# Side-chain choices for a nanobody against an N-acetyltransferase domain

The target is an N-acetyltransferase domain-containing protein, and the sequence used may represent just one domain of it. The site lies mostly on β-strands, with neighboring loops and helices contributing the rest.

Target sequence: MAVEVKDVPGAKRYEARVDGEAEVAGFADYLRTAELIAFLHTEVSPAYEGRGVGSALARASLDEARAAGLRVLPTCPFYAGWIARHPEYQDLLYQSRSKVSD

Starting nanobody: EVQLVESGGGLVQPGRSLTLSCAASGFISIGSVLGWYRQAPGKQRELVAAILIGLTDYADSVKGRFTISRDNAKNSIYLQMNSLRPEDTALYYCAAFQLTPGGYSYWGQGTQVTVSS

Co-folded model of the target and the binder:
Amino acid sequence: MAVEVKDVPGAKRYEARVDGEAEVAGFADYLRTAELIAFLHTEVSPAYEGRGVGSALARASLDEARAAGLRVLPTCPFYAGWIARHPEYQDLLYQSRSKVSD
Amino acid sequence: EVQLVESGGGLVQPGRSLTLSCAASGFISIGSVLGWYRQAPGKQRELVAAILIGLTDYADSVKGRFTISRDNAKNSIYLQMNSLRPEDTALYYCAAFQLTPGGYSYWGQGTQVTVSS
């Protein structure tokens, strides 16, 4: 089973699909500016639970945020929890970048 | 403990304008994202507009026609909807997404907007 994630900027969300199917298995909507991205609401369809859809959404969207130089606001509970469990993405958090060492 | 109450919906003709209001009770931090969503019958709820401090973003389907704004003194957010089209017909929801440990969201009950001849 392959989970494909695509940014759909017109709808302000990332969409996940399984095995190239037309049905959206999950999505993560956002507010994105030149400087930050806030992940607002995430849903995974019950039919696709346990297939790594949520993790695929998080990994793909956060990798893209890093590449674009964006800071991340995880107002969405799923993203907040996921990032807490994946330390390699914690440097993207807006709060982390606001803590300047003095 | 935040409650959101939408108002201002109604029946309007294509090309007309409406202003939706969302009154919040309770504390909304400066770092919260506030937004408007809409849901048409048989469709998924979709983001329409969001605001963080003074930064705004819009779905392409409404960009240039809708404007989100925030009045902190009144603890309210607004959606100015110009040049309304029949496809804008939906139940419109106000939402607040607070940056707390673990994140948290609040949703209103919705106000109906119907655009029809």

All structures and outcomes here were computed, so each verdict reflects a predicted interface and not a measured affinity. Residues are numbered sequentially along each chain, not by an antibody scheme.

In the starting model, binder Val33 (CDR1) and Phe97 (CDR3) both rested on target Leu40. In CDR2, Ala50 met target Leu31, Leu52 met target Leu36, and Asp57 formed a salt bridge with target Lys12. Each design was built from and compared with the best one so far, called the baseline.

## CDR2 and CDR3 against the target's leucines

The first design changed binder Leu52 to Val and Phe97 to Leu, and predicted binding was greatly reduced. The model could no longer place the nanobody reliably. Both side chains had become smaller, which may have left gaps against target Leu36 and Leu40, but their effects could not be separated.

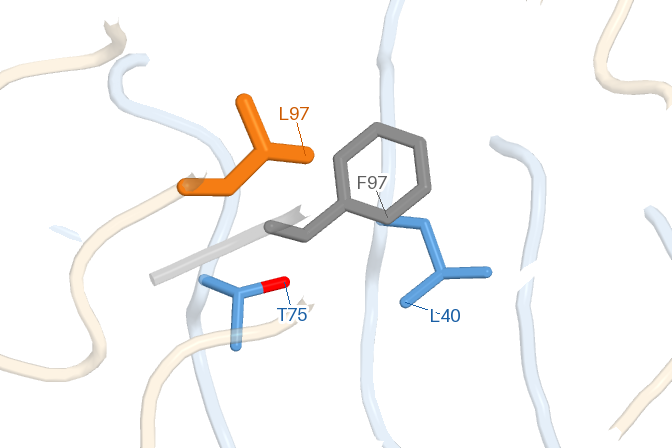
Binder Phe97 to Leu is shown with the old side chain in gray, the new one in orange, and target Leu40 and Thr75 in blue. Throughout, dashed lines are the polar contacts of just the one model drawn; the description keeps to bonds found in a majority of the models.

Pairing Leu52 to Asp with Phe97 to Leu was computed to be strongly unfavorable, again with no dependable placement. A carboxylate would be costly to bury against target Leu36. However, both designs shared binder Leu97, so that edit alone might have explained both losses.

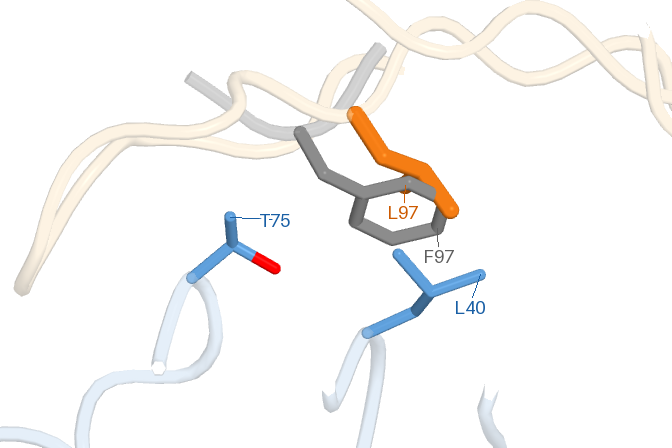
Binder Phe97 to Leu is shown beside target Leu40 and Thr75.

With Ala50 to Met and Phe97 to Tyr, the nanobody was much less likely to bind, by the model, and its position was uncertain. Methionine may have crowded target Leu31, where alanine had fitted, or the tyrosine hydroxyl may have lacked a partner near target Leu40. The starting sequence remained the baseline.

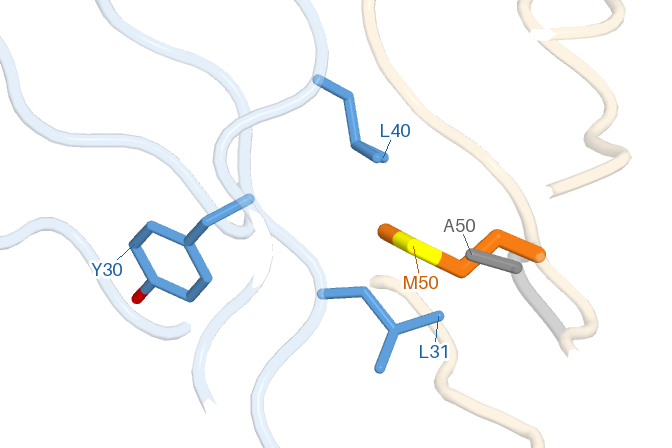
Binder Ala50 to Met is shown with target Tyr30, Leu31 and Leu40.

The single edit Leu52 to Phe improved predicted binding. Leucine had contacted only target Leu36, whereas the ring also reached target Leu73 and Tyr94, suggesting that it covered this hydrophobic patch more fully. Elsewhere, binder Asp57 gained contact with target Leu31 and a hydrogen bond to the backbone of target Arg32, while binder Leu47 traded target Lys12 for Leu40. Phe52 was carried forward.

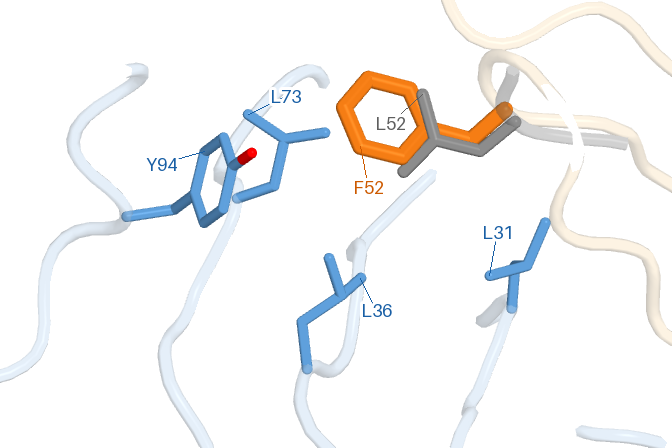
Binder Leu52 to Phe is shown among target Leu31, Leu36, Leu73 and Tyr94.

## CDR3 and the target's Pro74 to Pro77 stretch

Changing binder Phe97 to Arg and Gly103 to Ala was predicted to be highly deleterious. Like the phenylalanine in this baseline, arginine lay against target Leu40 and Thr75, and it added a hydrogen bond to the Leu40 backbone. Ala103 settled on target Pro77, which glycine had only grazed, but binder Trp107 lost contact with target His41. The cost of putting a charge on a largely nonpolar surface may have outweighed the new contacts.

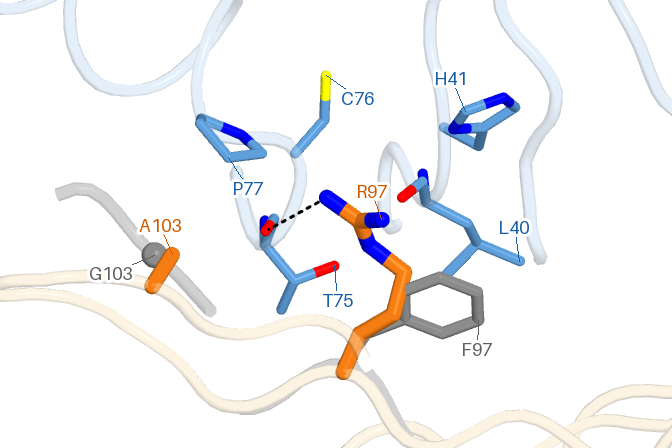
Binder Phe97 to Arg and Gly103 to Ala are shown with target Leu40, His41, Thr75 and Pro77.

Binder Leu99 to Tyr left predicted binding essentially unchanged. Tyrosine kept the leucine's contacts with target Leu73 and Pro74 and also reached the target's Arg97. The extra reach brought no evident benefit, and Leu99 stayed.

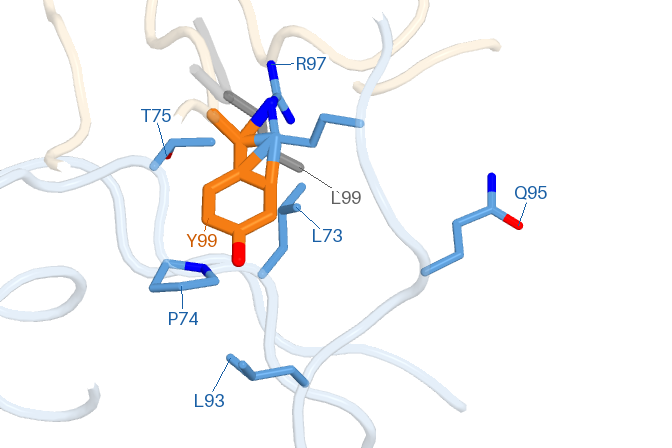
Binder Leu99 to Tyr is shown near target Leu73, Pro74, Thr75 and Arg97.

Gly102 to Arg together with Gly103 to Ser was computed to be favorable. Where Gly103 had brushed target Thr75 and Pro77, serine sat against both and hydrogen-bonded to the backbone of target Pro74. Gly102 had skimmed target Pro77, and its arginine replacement found no lasting partner. Binder Leu47 regained target Lys12, and binder Leu99 lost target Leu73. Serine's small polar side chain looked like the more plausible contributor, though it was not tested alone. Both edits entered the baseline.

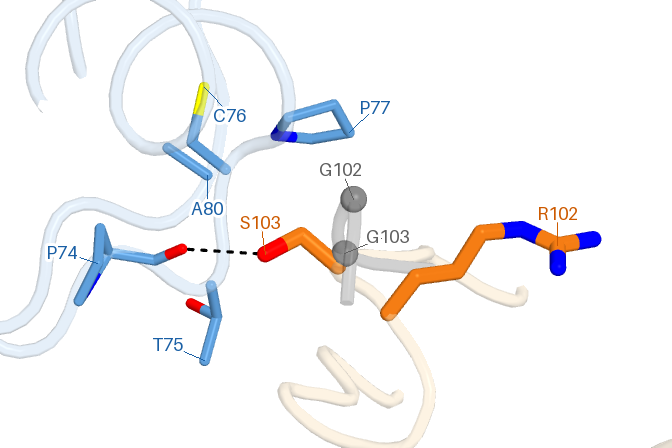
Binder Gly102 to Arg and Gly103 to Ser are shown along target Pro74, Thr75, Cys76 and Pro77.

Phe97 to Ile with Ser103 to Gly sharply reduced predicted binding, and no reliable complex emerged. A branched side chain may have been a poor substitute for the flat ring over target Leu40 and Thr75. Glycine also removed the serine side chain that had been next to target Pro74.

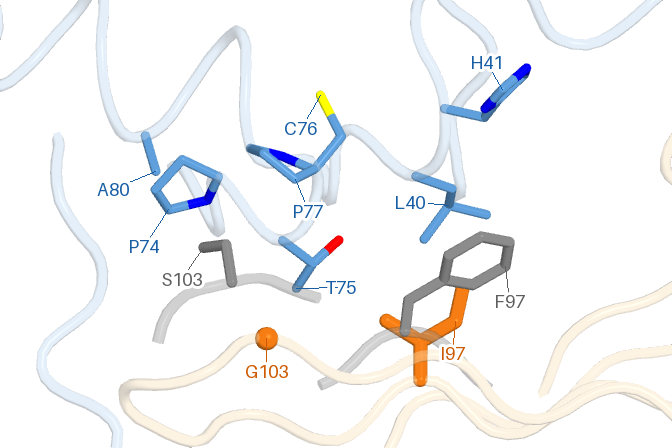
Binder Phe97 to Ile and Ser103 to Gly are shown with target Leu40, Pro74, Thr75 and Pro77.

## The strand surface and its neighboring loop

A design carrying Ala50 to Glu and Ser103 to Ala was far less likely to bind, by the model, which found no convincing arrangement for it. Glutamate brought bulk and charge to a position facing target Leu31, while alanine removed the hydroxyl near target Pro74. Either could have been responsible.

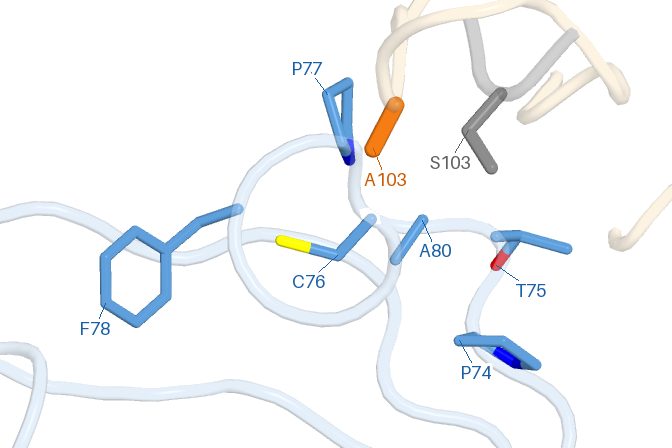
Binder Ser103 to Ala, overlaid on the baseline's pose, is shown with target Pro74, Thr75 and Pro77.

Leu99 to Tyr came up again, now alongside binder Arg102 and Ser103, and was computed to be unfavorable. Leucine in this baseline lay on target Pro74 and Thr75; tyrosine kept both and added target Leu73, so the contacts did not explain the loss. The same edit had been neutral earlier, suggesting that its effect depended on the rest of CDR3.

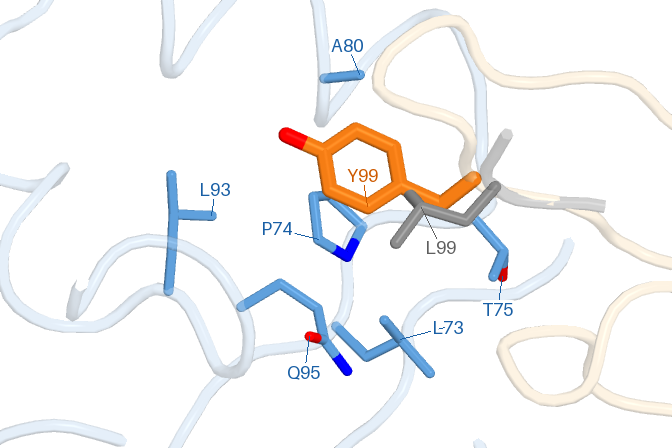
Binder Leu99 to Tyr is shown with target Leu73, Pro74, Thr75 and Ala80.

Val33 to Tyr plus Leu99 to Ser was predicted to be severely deleterious. The resulting complex was too uncertain to read new contacts from. Tyrosine may have been too large for valine's place against target Leu40, and serine offered little nonpolar surface to target Pro74 and Thr75.

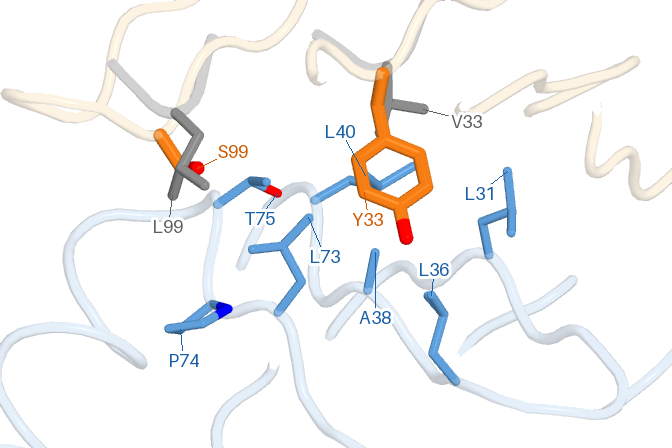
Binder Val33 to Tyr and Leu99 to Ser are shown with target Leu31, Leu40, Pro74 and Thr75.

## CDR2 and the rim of the site

With Phe52 to Tyr and Tyr104 to Val, the nanobody was more likely to bind, by the model. Tyr52 kept an aromatic ring on target Leu36 and Leu73 but no longer contacted target Tyr94. In CDR3, Tyr104 had made only glancing contact with target Thr75 and Pro77, and valine merely brushed Thr75. These contacts did not account for the gain, and neither edit was tested alone. Both were carried forward.

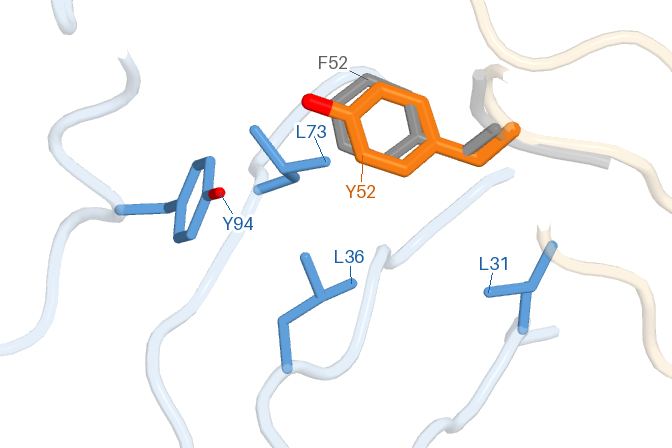
Binder Phe52 to Tyr is shown among target Leu31, Leu36, Leu73 and Tyr94.

The neighboring CDR2 edit, Ile53 to Arg, was predicted to be neutral. Neither side chain engaged the target consistently, which probably explained why a switch from nonpolar to charged mattered so little. The baseline kept Ile53.

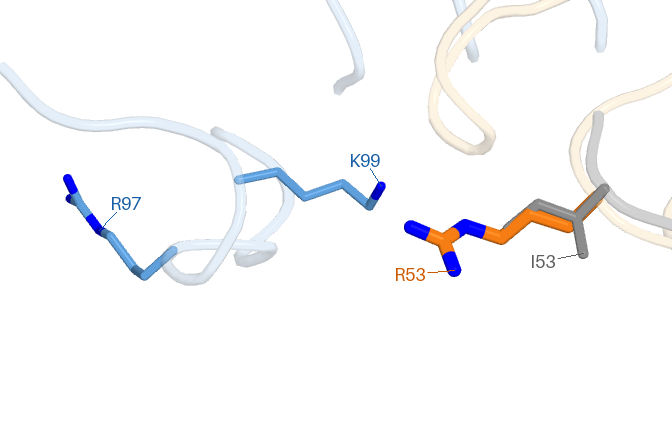
Binder Ile53 to Arg is shown with target Arg97 and Lys99.

## The center of the interface and the target's Lys12 edge

Changing binder Phe97 to Gly and Ser103 to Gly was computed to be very unfavorable, and the model did not settle on a binding mode. The edits removed both the ring covering target Leu40 and Thr75 and the serine that had bonded to target Pro74 and rested on Pro77. Two added glycines may also have loosened CDR3.

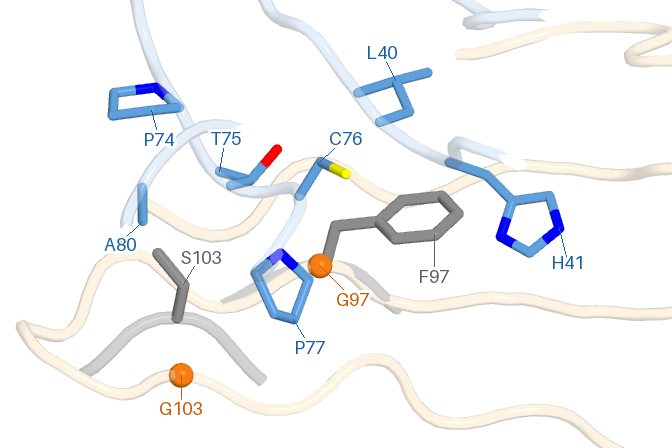
Binder Phe97 to Gly and Ser103 to Gly, overlaid on the baseline's pose, are shown with target Leu40, Pro74, Thr75 and Pro77.

After Val33 to Thr and Leu99 to Gly, predicted binding was much reduced. Threonine, similar in shape to valine, still met target Leu40 but brought a hydroxyl to that nonpolar contact. Gly99 only grazed target Thr75, where leucine had covered both Pro74 and Thr75. New hydrogen bonds appeared, from the backbone of binder Tyr58 to target Lys12 and from binder Ser103 to the backbone of target Thr75. They apparently did not make up for the lost hydrophobic contact.

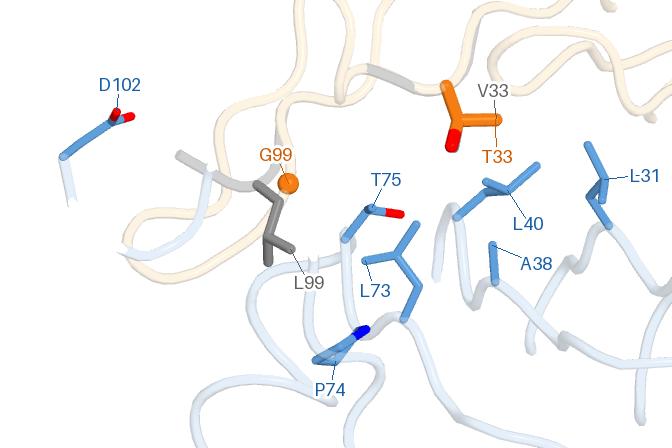
Binder Val33 to Thr and Leu99 to Gly are shown with target Leu40, Leu73, Pro74 and Thr75.

In CDR2, Asp57 to Tyr with Ala59 to Gln was predicted to be strongly deleterious, leaving no trustworthy complex. Asp57 had formed the salt bridge with target Lys12, touched target Leu31 and hydrogen-bonded to the backbone of target Arg32. An uncharged tyrosine could not keep the salt bridge, which was a plausible cause. Ala59 had only skirted target Gly10 and Lys12, but the larger glutamine may have contributed too.

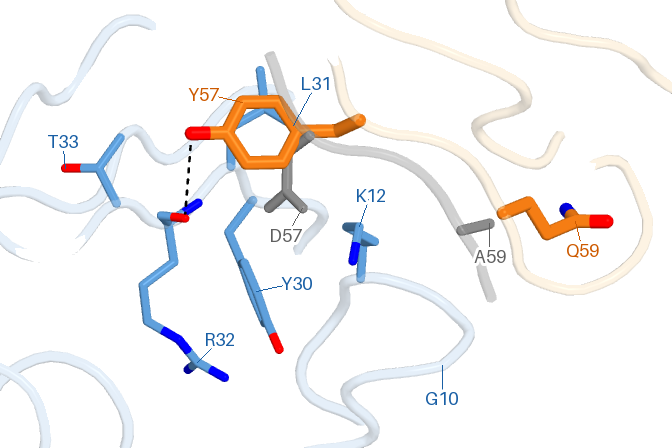
Binder Asp57 to Tyr and Ala59 to Gln are shown with target Gly10, Lys12, Leu31 and Arg32.

## The interface as a whole

The best design overall carried Leu52 to Tyr, Gly102 to Arg, Gly103 to Ser and Tyr104 to Val. Its predicted binding was greatly improved over the start, although the model was only moderately confident in the interface.

Final nanobody: EVQLVESGGGLVQPGRSLTLSCAASGFISIGSVLGWYRQAPGKQRELVAAIYIGLTDYADSVKGRFTISRDNAKNSIYLQMNSLRPEDTALYYCAAFQLTPRSVSYWGQGTQVTVSS

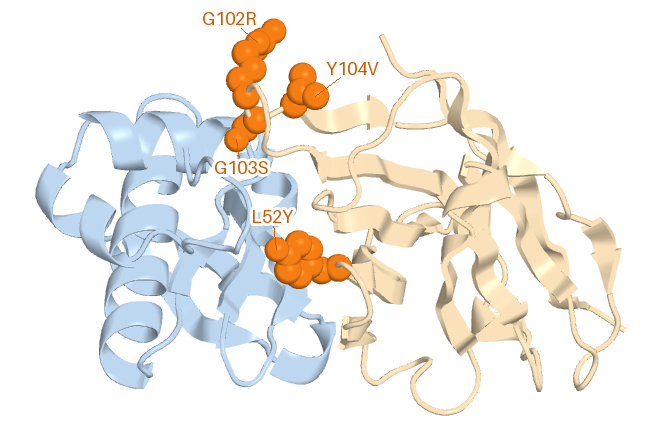
The final complex is shown with the target in pale blue, the binder in pale orange, and the side chains that differ from the start as orange spheres.

The predictions favor a closely fitted nonpolar center, with binder Val33 and Phe97 on target Leu40, a small Ala50 against target Leu31, and Leu99 on target Pro74 and Thr75. Every design that replaced Phe97 fared far worse, though each carried a second edit. At binder position 52, they favor an aromatic ring spanning target Leu36 and Leu73, the only gain traced to a single edit.

Around that center, they favor a small hydrogen-bonding residue at binder position 103, facing the backbone of target Pro74, and an acidic residue at 57, facing target Lys12. The framework supplied further polar contacts in the final model, untested by edits: binder Tyr37, Gln44 and Arg45 paired with target Asp29, Arg13 and Glu43, respectively.

With the caution that these changes came in pairs, the predictions argue against charge at binder positions 50, 52 or 97, added bulk at 33 or 50, stripping down the side chains at 97 or 99, and giving up Asp57. Extra hydrogen bonds did not rescue designs that disturbed the nonpolar center.